# An antibody against FabZ, side chain by side chain

How does a protein grip a surface where acidic side chains, exposed backbone and small greasy patches lie next to one another? A carboxylate that gives up its water needs a polar partner in return, while a leucine next door asks for nonpolar company. That is the problem posed by this site on the 3-hydroxyacyl-ACP dehydratase FabZ from Entomospira, and our binder is an antibody Fv. All the structures are computed, and each outcome is a prediction about binding, with no measurement behind it.

The target sequence is: MNNIEELIPHRKPFLMVDALTKADKDGCIGERTFHIEEFYFAGHFPEYPVVPGVLLVEALAQCGGAGAREAALVGDDQLFFLAQIESAKFRKQVRPGDTVRYEVTHLRAGGPLLKQSGKVFLGDEVAVEATWTCIAGPKLGS

The starting antibody is: VH: EVQLQQSGAELVKPGASVKLSCTASGFTIASSYMHWVKQRPEQGLEWIGRIVLGYGDIKYDPKFQGKATITADTSSNTAYLQLSSLTSEDTAVYYCARLRPPAYWGQGTTLTVSS VL: DIVLTQSQKFMSTSVGDRVSVTCKASQNIYFLLAWYQQKPGQSPKALIYSASNRHSGVPDRFTGSGSGTDFTLTISNVQSEDLAEYFCQQYSSVLRTFGGGTKLEIK

Computed backbone of the complex, before any changes:
């Protein structure tokens, strides 16, 4: 059982971060290996399995949320919901068996908003770039 | 100001049970991970487990499964550690703690198990 | 279990010195390491989280470093009030573990 589940509420089959490797007030780094058994590969696409680009943006947001929580930029009791994707660029495909590195920068952290930008790396190459905003939801356990 | 106030020292007989308390002020335990830690001079610090009620999530170190029961009462903002079937090995200082920033430890509760 | 080894059980130093307390993990814990100070007769106090981040109110002379399996707490310009036992603790796993502690004595 890994520490990521204490930082964000996501669980299998919708947990897209294996580990945080760095986190501070400026940003965070995470990693993930994608496996053929993941639910979306059966349909996307049956003859050419590839991670849907929108799920890579979701993965970046999960990593960013975990990193912000670890660095104490957001409260332990708040859920954050993806409110806006300002931009996303999809440059390379990520396939079953690939290991990616997430690199996230906190652009605005504090109050009800968490705005971040990030990149998904496949080796030294950028596969995805995105900028997104999350908004605070209800407090857990209130 | 954040504070964790623990219940007073306990002297109990082997075979009995005891319930230790930890009352938080300055934050709500319903939304925080509250940890319990055992300390003996020669064994150092041992993590017992932790609770957060918002997720319904309680985890124990396997060494304390069946020995320890962690509960909480949000109306009194209090976490509890119950220890059962006490032996001399349970003689220790027990701490409650919030381990994420801002981090705080309670003052500790001394439990002595003696016939 | 993730075992944390603090190889030095005791260290002796003088006011003004620099001392380093080490902590080695049995497996990669990335940066998910904390340091605690426990003065005689007191409960632990948090010093460092995320390997290198000082908790609020911790003096600048306390510096955490390292990643992966090898971590260090450095105390520069040691003061008499730094007489304490120092523990590392990992939280890479839900199941937390502590190092065995290092007692710092001030001559």
């Amino acid at each position: 059982m890994n520490n990521i589940e204490e930082l964000i509420p996501h669980r299998k089959p919708f947990l897209m971060v294996d580990a945080l490797t760095k986190a501070d007030k400026d940003g965070c780094i995470g990693e993930r290996t994608f496996h053929i058994e993941e639910f979306y590969f059966a349909g996307h696409f049956p003859e050419y399995p590839v991670v849907p680009g929108v799920l890579l943006v979701e993965a970046l947001a999960q990593c960013g949320g975990a990193g912000a929580r670890e660095a104490a930029l957001v409260g332990d009791d708040q859920l954050f919901f993806l409110a806006q994707i300002e931009s996303a660029k999809f440059r390379k495909q990520v396939r079953p068996g690939d290991t990616v590195r997430y690199e996230v920068t906190h652009l605005r952290a504090g109050g009800p908003l968490l705005k971040q930008s990030g990149k998904v790396f496949l080796g030294d190459e950028v596969a995805v770039e995105a900028t997104w905003t999350c908004i605070a939801g209800p407090k857990l356990g209130s | 100001e954040v504070q964790l106030q623990q219940s007073g020292a306990e002297l109990v007989k082997p075979g009995a049970s005891v319930k230790l308390s930890c009352t938080a002020s300055g934050f709500t335990i319903a939304s925080s991970y509250m940890h319990w830690v055992k300390q003996r001079p020669e064994q150092g610090l041992e993590w017992i487990g932790r609770i957060v009620l918002g997720y319904g999530d309680i985890k124990y170190d396997p060494k304390f499964q069946g020995k320890a029961t962690i509960t909480a009462d949000t109306s009194s903002n209090t976490a509890y550690l119950q220890l059962s079937s006490l032996t001399s090995e349970d003689t220790a200082v027990y701490y409650c703690a919030r381990l994420r920033p801002p981090a705080y430890w309670g003052q500790g509760t001394t439990l002595t198990v003696s016939s | 279990d993730i075992v944390l080894t603090q190889s030095q059980k005791f260290m002796s130093t003088s006011v003004g010195d620099r001392v380093s307390v080490t902590c080695k993990a049995s497996q990669n814990i990335y940066f998910l390491l904390a340091w605690y100070q426990q003065k005689p007769g007191q409960s632990p106090k948090a010093l460092i989280y995320s390997a290198s981040n000082r908790h609020s109110g911790v003096p600048d002379r306390f510096t955490g470093s390292g990643s992966g399996t090898d971590f260090t707490l450095t105390i520069s310009n040691v003061q008499s009030e730094d007489l304490a036992e120092y523990f590392c603790q990992q939280y890479s796993s839900v199941l937390r573990t502590f190092g065995g502690g290092t007692k710092l004595e001030i001559k």

HC and LC mark the antibody's heavy and light chains, each numbered sequentially. At the outset, the target's E6 forms salt bridges with HC R50 and LC R96. Its E70 pairs with HC R100 and accepts hydrogen bonds from LC S50 and LC Y91. LC F31 lies across the target strand from L20 to A23. We compare each variant with the running best, beginning with this design.

## The HC loops and the target's C-terminal tail

We begin in the HC, with A to W at position 30 and S to L at position 31. Predicted affinity is far lower. HC A30 only grazes the target's G141, and HC S31 rests against its D77. With the larger side chains, the model finds no convincing placement for the antibody. Crowding at this edge is plausible, though either substitution could be responsible.

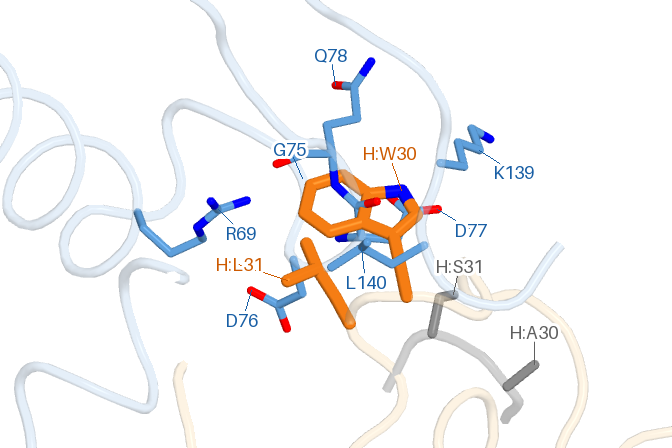
HC S31L and A30W are overlaid on the earlier pose near the target's D76, D77 and L140, with old side chains gray, new ones orange and target residues blue. Here and below, any dashes link polar atoms that lie close in one sampled model; only those that persist from model to model count as bonds in the text.

Now take HC G to D at position 54, with LC S to I at position 50. The modelled interaction gets much weaker, and the pose is uncertain. HC G54 has no lasting contact to lose, but LC S50 donates a hydrogen bond to the target's E70, which isoleucine cannot do. That is one likely cost, and the added negative charge may be another.

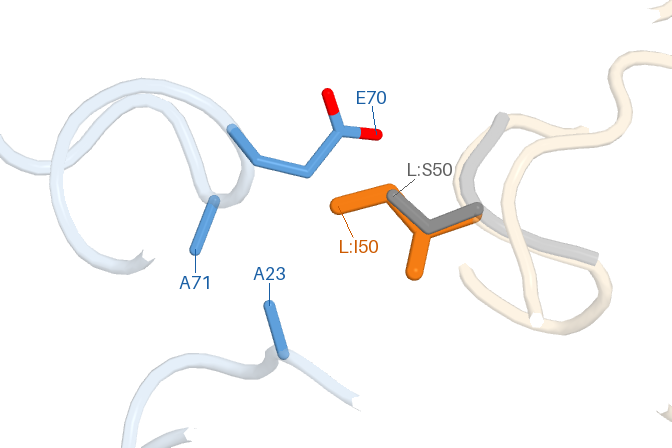
LC S50I is overlaid on the earlier pose beside the target's A23, E70 and A71.

The next variant has HC S to G at position 31 and HC G to Y at position 54. Predicted affinity is higher, and this becomes the running best. HC G31 trades the serine's packing against D77 for light contact with the target's D76, D77 and L140. HC Y54 reaches L140, which the glycine did not engage, while LC V94 loses its packing against the target's M1. A ring on an exposed leucine is sensible chemistry, but we cannot divide the credit.

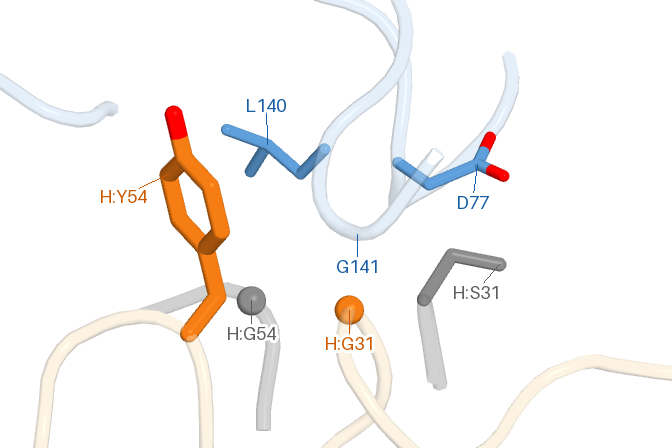
HC S31G and G54Y are shown with the target's D77, L140 and G141.

What about HC Y to A at position 54, together with LC R to H at position 96? Predicted affinity is essentially unchanged, so the running best stays. The alanine only brushes L140, and the histidine gives up the salt bridge to the target's E6. HC R100 also loses a bridge to the target's D76, while HC Y33 gains a hydrogen bond to the backbone of the target's E5. The contacts do not readily explain the tie, but neither HC Y54 nor LC R96 appears indispensable here.

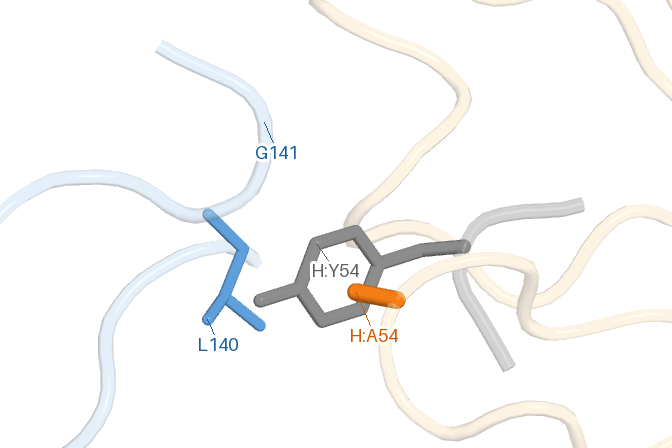
HC Y54A is shown beside the target's L140 and G141.

## The acidic center and the loops around it

Here we combine HC R to D at position 98, LC L to F at position 32 and LC N to F at position 53. The modelled interaction gets far weaker, with no reliable pose. In the running best, HC R98 forms a salt bridge with the target's D76, LC L32 leans on its E70, and LC N53 makes no persistent contact. Turning an attraction to D76 into a repulsion is the obvious suspect, although the new rings might also fit poorly.

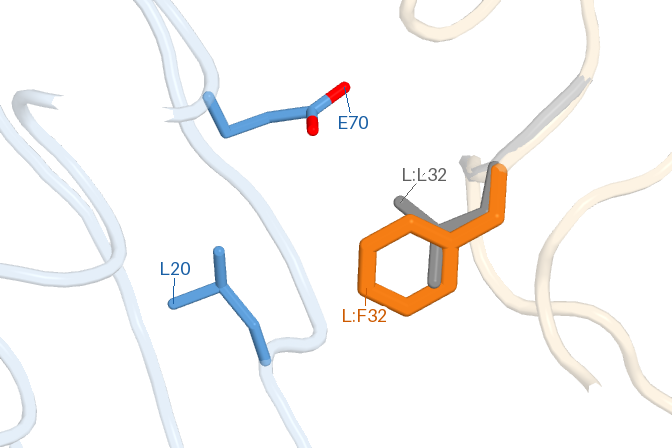
LC L32F is overlaid on the earlier pose near the target's L20 and E70.

Consider HC A to D at position 30, LC F to K at position 31 and LC S to K at position 50. Predicted affinity drops sharply, and the complex cannot be placed with confidence. HC A30 sits against the target's G141, LC F31 covers its L20 to A23 strand and E70, and LC S50 hydrogen bonds to E70. Lysines near a glutamate sound attractive, but a flexible charged chain probably replaces neither a broad ring nor a short, well-placed hydroxyl.

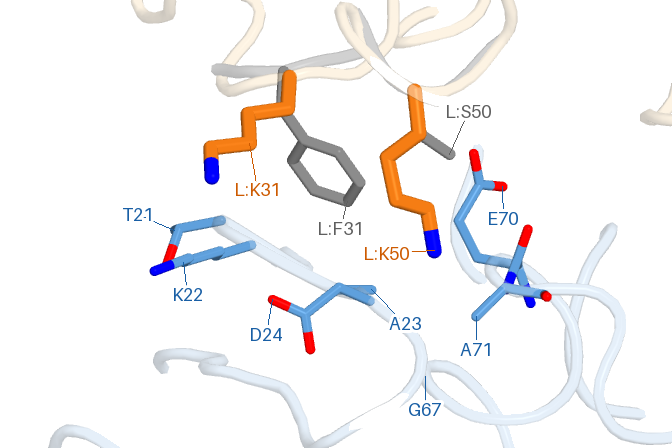
LC F31K and S50K are overlaid on the earlier pose with the target's T21, K22, A23 and E70.

Next come HC R to K at position 50, LC Y to E at position 49 and LC S to F at position 93. The result is a much weaker modelled interaction and a doubtful pose. HC R50 pairs with the target's E6, the framework residue LC Y49 rests on its A71, and LC S93 skims its N3. Lysine keeps the charge but lacks arginine's flat, multi-donor head, and the glutamate brings negative charge near E70. Any of these substitutions could matter.

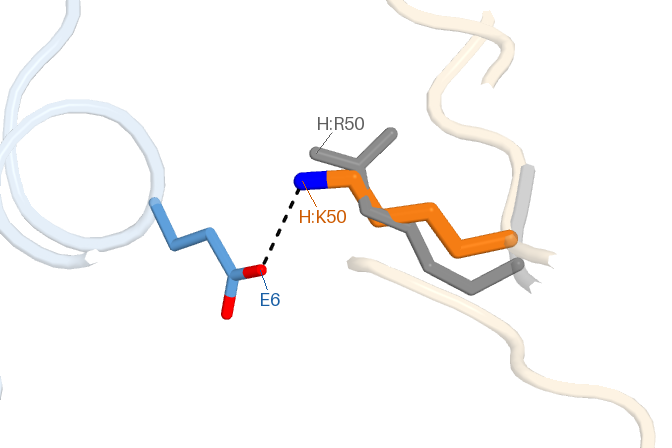
HC R50K is shown with the target's E6.

With HC R to I at position 98 and LC N to G at position 28, predicted affinity is lower. The salt bridge from HC R98 to the target's D76 disappears, as does the faint contact between LC N28 and the target's M1. Neither replacement finds a steady partner. The bridge seems the larger loss, suggesting that D76 benefits from a polar partner.

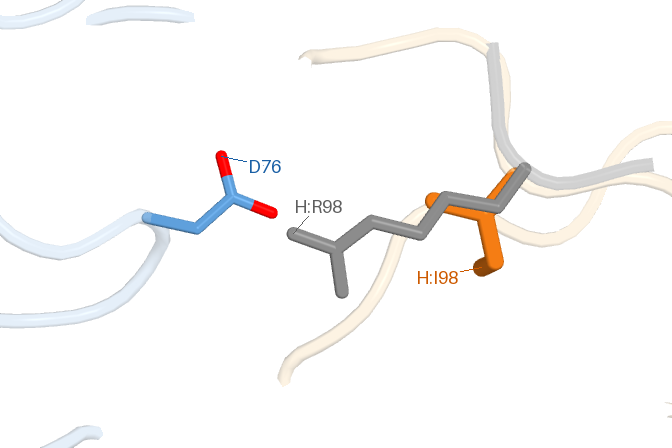
HC R98I is shown near the target's D76.

Turn to the LC, with Y to R at position 91 and S to H at position 92. The modelled interaction gets much weaker. LC R91 keeps the backbone hydrogen bond to the target's N3 and forms a salt bridge with its E70, but the tyrosine's packing and hydroxyl bond to E70 are gone. LC H92, like the serine, only flanks the target's N-terminus, and LC Y30 loses its packing against the target's A19. A new salt bridge, it seems, need not repay the loss of a well-seated ring.

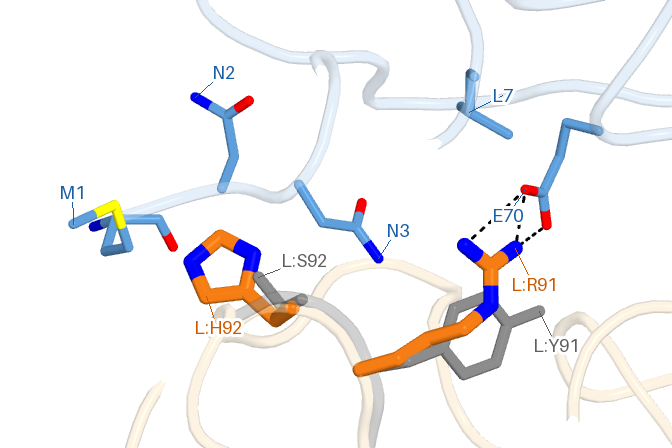
LC Y91R and S92H are shown with the target's M1, N2, N3 and E70.

## The rim, from D77 to the target's N-terminus

Back in the HC, we make S to H at position 32 and L to R at position 53. The modelled interaction gets stronger, giving a new running best. HC S32 has no regular partner, whereas the histidine lies against the target's D77 and hydrogen bonds to it. Position 53 stays out of steady contact either way. The histidine is the likelier contributor, though the arginine's charge could help at a distance. Notice that HC R98 loses its bridge to D76, so that particular pairing is not essential.

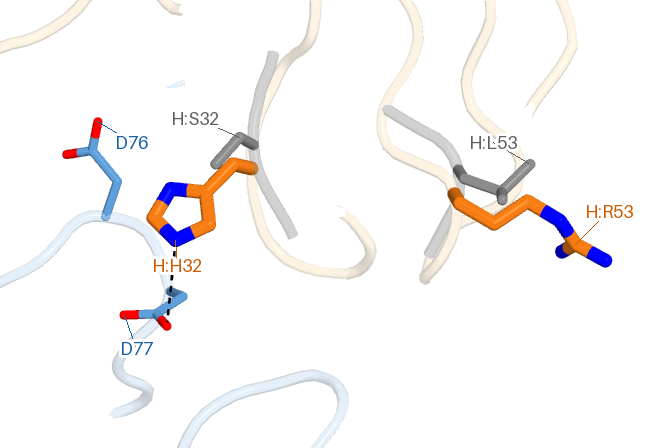
HC S32H and L53R are shown near the target's D76 and D77.

Now the LC takes Y to K at position 49 and S to Y at position 50. Predicted affinity is far lower, and no dependable pose emerges. LC Y49 lies against the target's A71 and A72, and LC S50 bonds to its E70. Tyrosine retains a hydroxyl but holds it much farther out. Isoleucine, lysine and tyrosine at LC position 50 all accompany large predicted losses, which suggests a tight space, although none is tested alone.

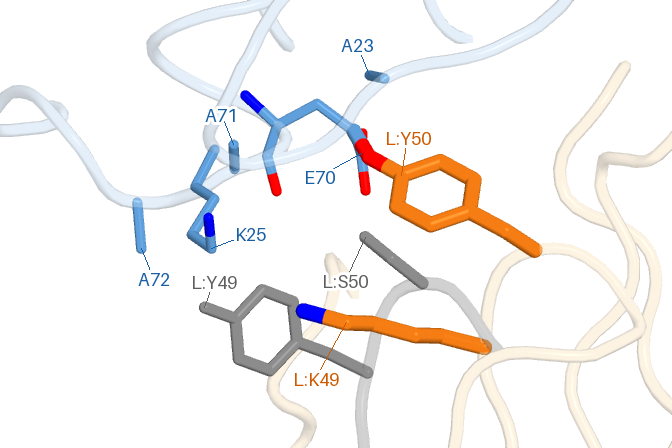
LC S50Y and Y49K are shown with the target's A23, E70, A71 and A72.

Take HC Y to F at position 33, LC L to Y at position 32 and LC S to F at position 92. Predicted affinity rises, and all three substitutions join the running best. HC F33 rests on the target's E6 just as the tyrosine does. LC Y32 exchanges the leucine's contact with E70 for packing against the target's L20 and a hydrogen bond to its backbone, a bond the earlier phenylalanine could not offer. LC F92 keeps the backbone pairing with the target's N3 and adds packing and a backbone hydrogen bond at N2. These LC gains plausibly outweigh a newly close approach between HC D57 and the target's like-charged E5.

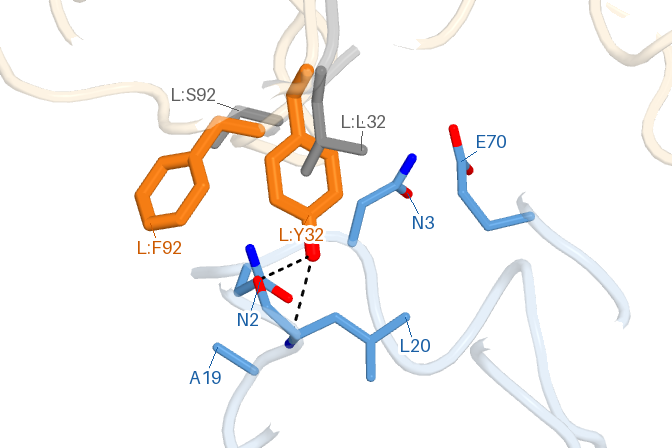
LC L32Y and S92F are shown with the target's N2, N3, L20 and E70.

## The HC face, from E6 to D76

This variant carries HC Y to V at position 55, HC R to N at position 100 and LC R to H at position 96. The modelled interaction gets far weaker, and the binding mode is unresolved. HC Y55 covers the target's P9 and L140. HC R100 bridges the target's E70 and D76, lies against L7 and hydrogen bonds to the backbone of R69, a span that short, neutral asparagine cannot match. LC R96 pairs with E6, but histidine there appears in an earlier tie, so suspicion falls mainly on the HC substitutions.

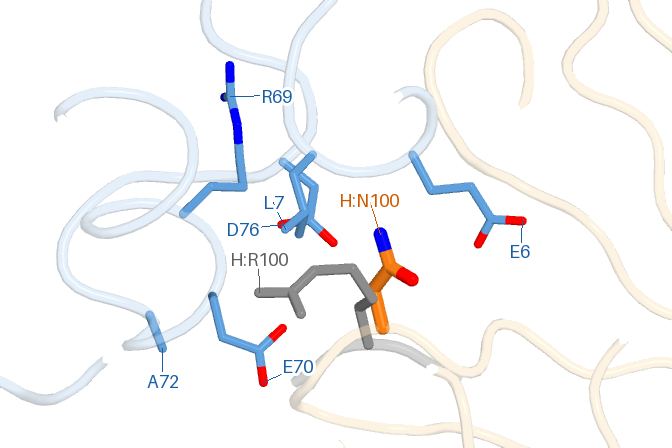
HC R100N is overlaid on the earlier pose among the target's L7, R69, E70 and D76.

For HC G to R at position 31 with LC Y to S at position 49, predicted affinity goes down. The arginine settles against the target's L140 without pairing with the nearby aspartates that the glycine skims. The serine loses the tyrosine's light contact with the target's E70 to A72. Packing also lapses between HC H32 and D77, HC R50 and E6, and HC Y55 and L140. As with leucine earlier, a large residue at HC position 31 may disturb its neighbors.

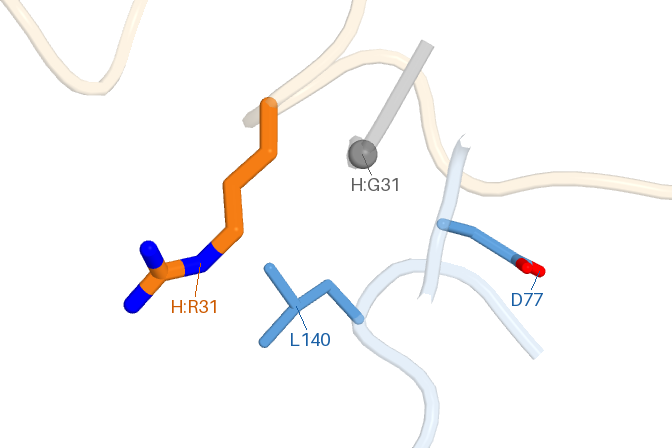
HC G31R is shown with the target's D77 and L140.

Now consider HC F to I at position 33, HC Y to F at position 54 and HC R to K at position 100. Predicted affinity falls steeply. HC I33 still meets the target's E6, and HC F54 still meets its L140. HC K100, however, only brushes L7 and D76, losing the arginine's salt bridges and its bond to the R69 backbone. HC H32 gains packing against D76, but HC R50 and Y55 lose packing, and HC D57 loses a salt bridge to the target's R11. The lysine is the likeliest cause, suggesting that charge alone is insufficient here.

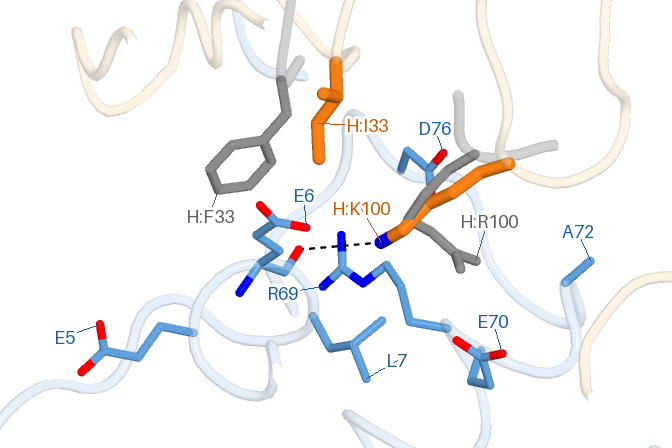
HC R100K and F33I are shown with the target's E6, L7, R69, E70 and D76.

## The interface as a whole

The overall best carries HC G31, H32, F33, R53 and Y54, with LC Y32 and F92. Its predicted affinity is far higher than that of the starting antibody, and its interface is modelled with confidence.

Its sequence is: VH: EVQLQQSGAELVKPGASVKLSCTASGFTIAGHFMHWVKQRPEQGLEWIGRIVRYYGDIKYDPKFQGKATITADTSSNTAYLQLSSLTSEDTAVYYCARLRPPAYWGQGTTLTVSS VL: DIVLTQSQKFMSTSVGDRVSVTCKASQNIYFYLAWYQQKPGQSPKALIYSASNRHSGVPDRFTGSGSGTDFTLTISNVQSEDLAEYFCQQYFSVLRTFGGGTKLEIK

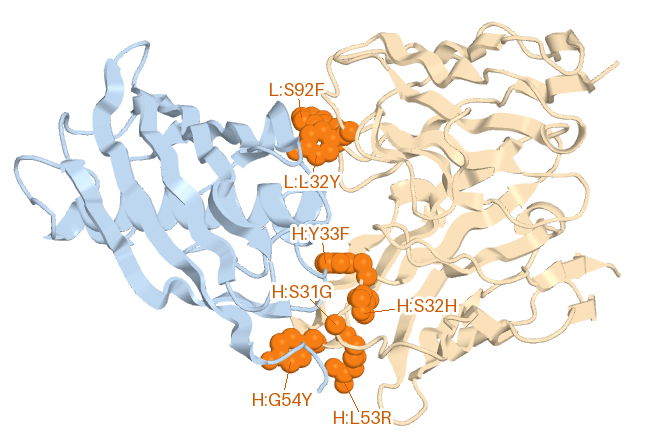
The whole final complex is shown with the target pale blue, the antibody pale orange and the side chains that differ from the start as orange spheres.

So what does this target want? Since the substitutions come in groups, the case for any single position is an inference. At the acidic center, the predictions favor arginine at HC 100 to span the target's E70 and D76, with a small hydroxyl at LC 50 and tyrosine at LC 91 also serving E70. They favor arginine at HC 50 and an aromatic ring at HC 33 against E6, while LC 96 seems more forgiving.

Around that center, they favor rings: LC F31 and Y32 on the target strand starting at L20, LC F92 at its N-terminus, LC Y49 near A71, and HC Y55, with less certain help from HC Y54, on L140. Histidine at HC 32 suits D77, and HC 30 and 31 are best kept small.

The predictions argue against enlarging LC 50, replacing HC R98 with an acidic or greasy residue, trading seated rings for charges, and treating lysine as a stand-in for arginine. On this surface, they favor side chains that supply both the polar partner and the shape to hold it in place.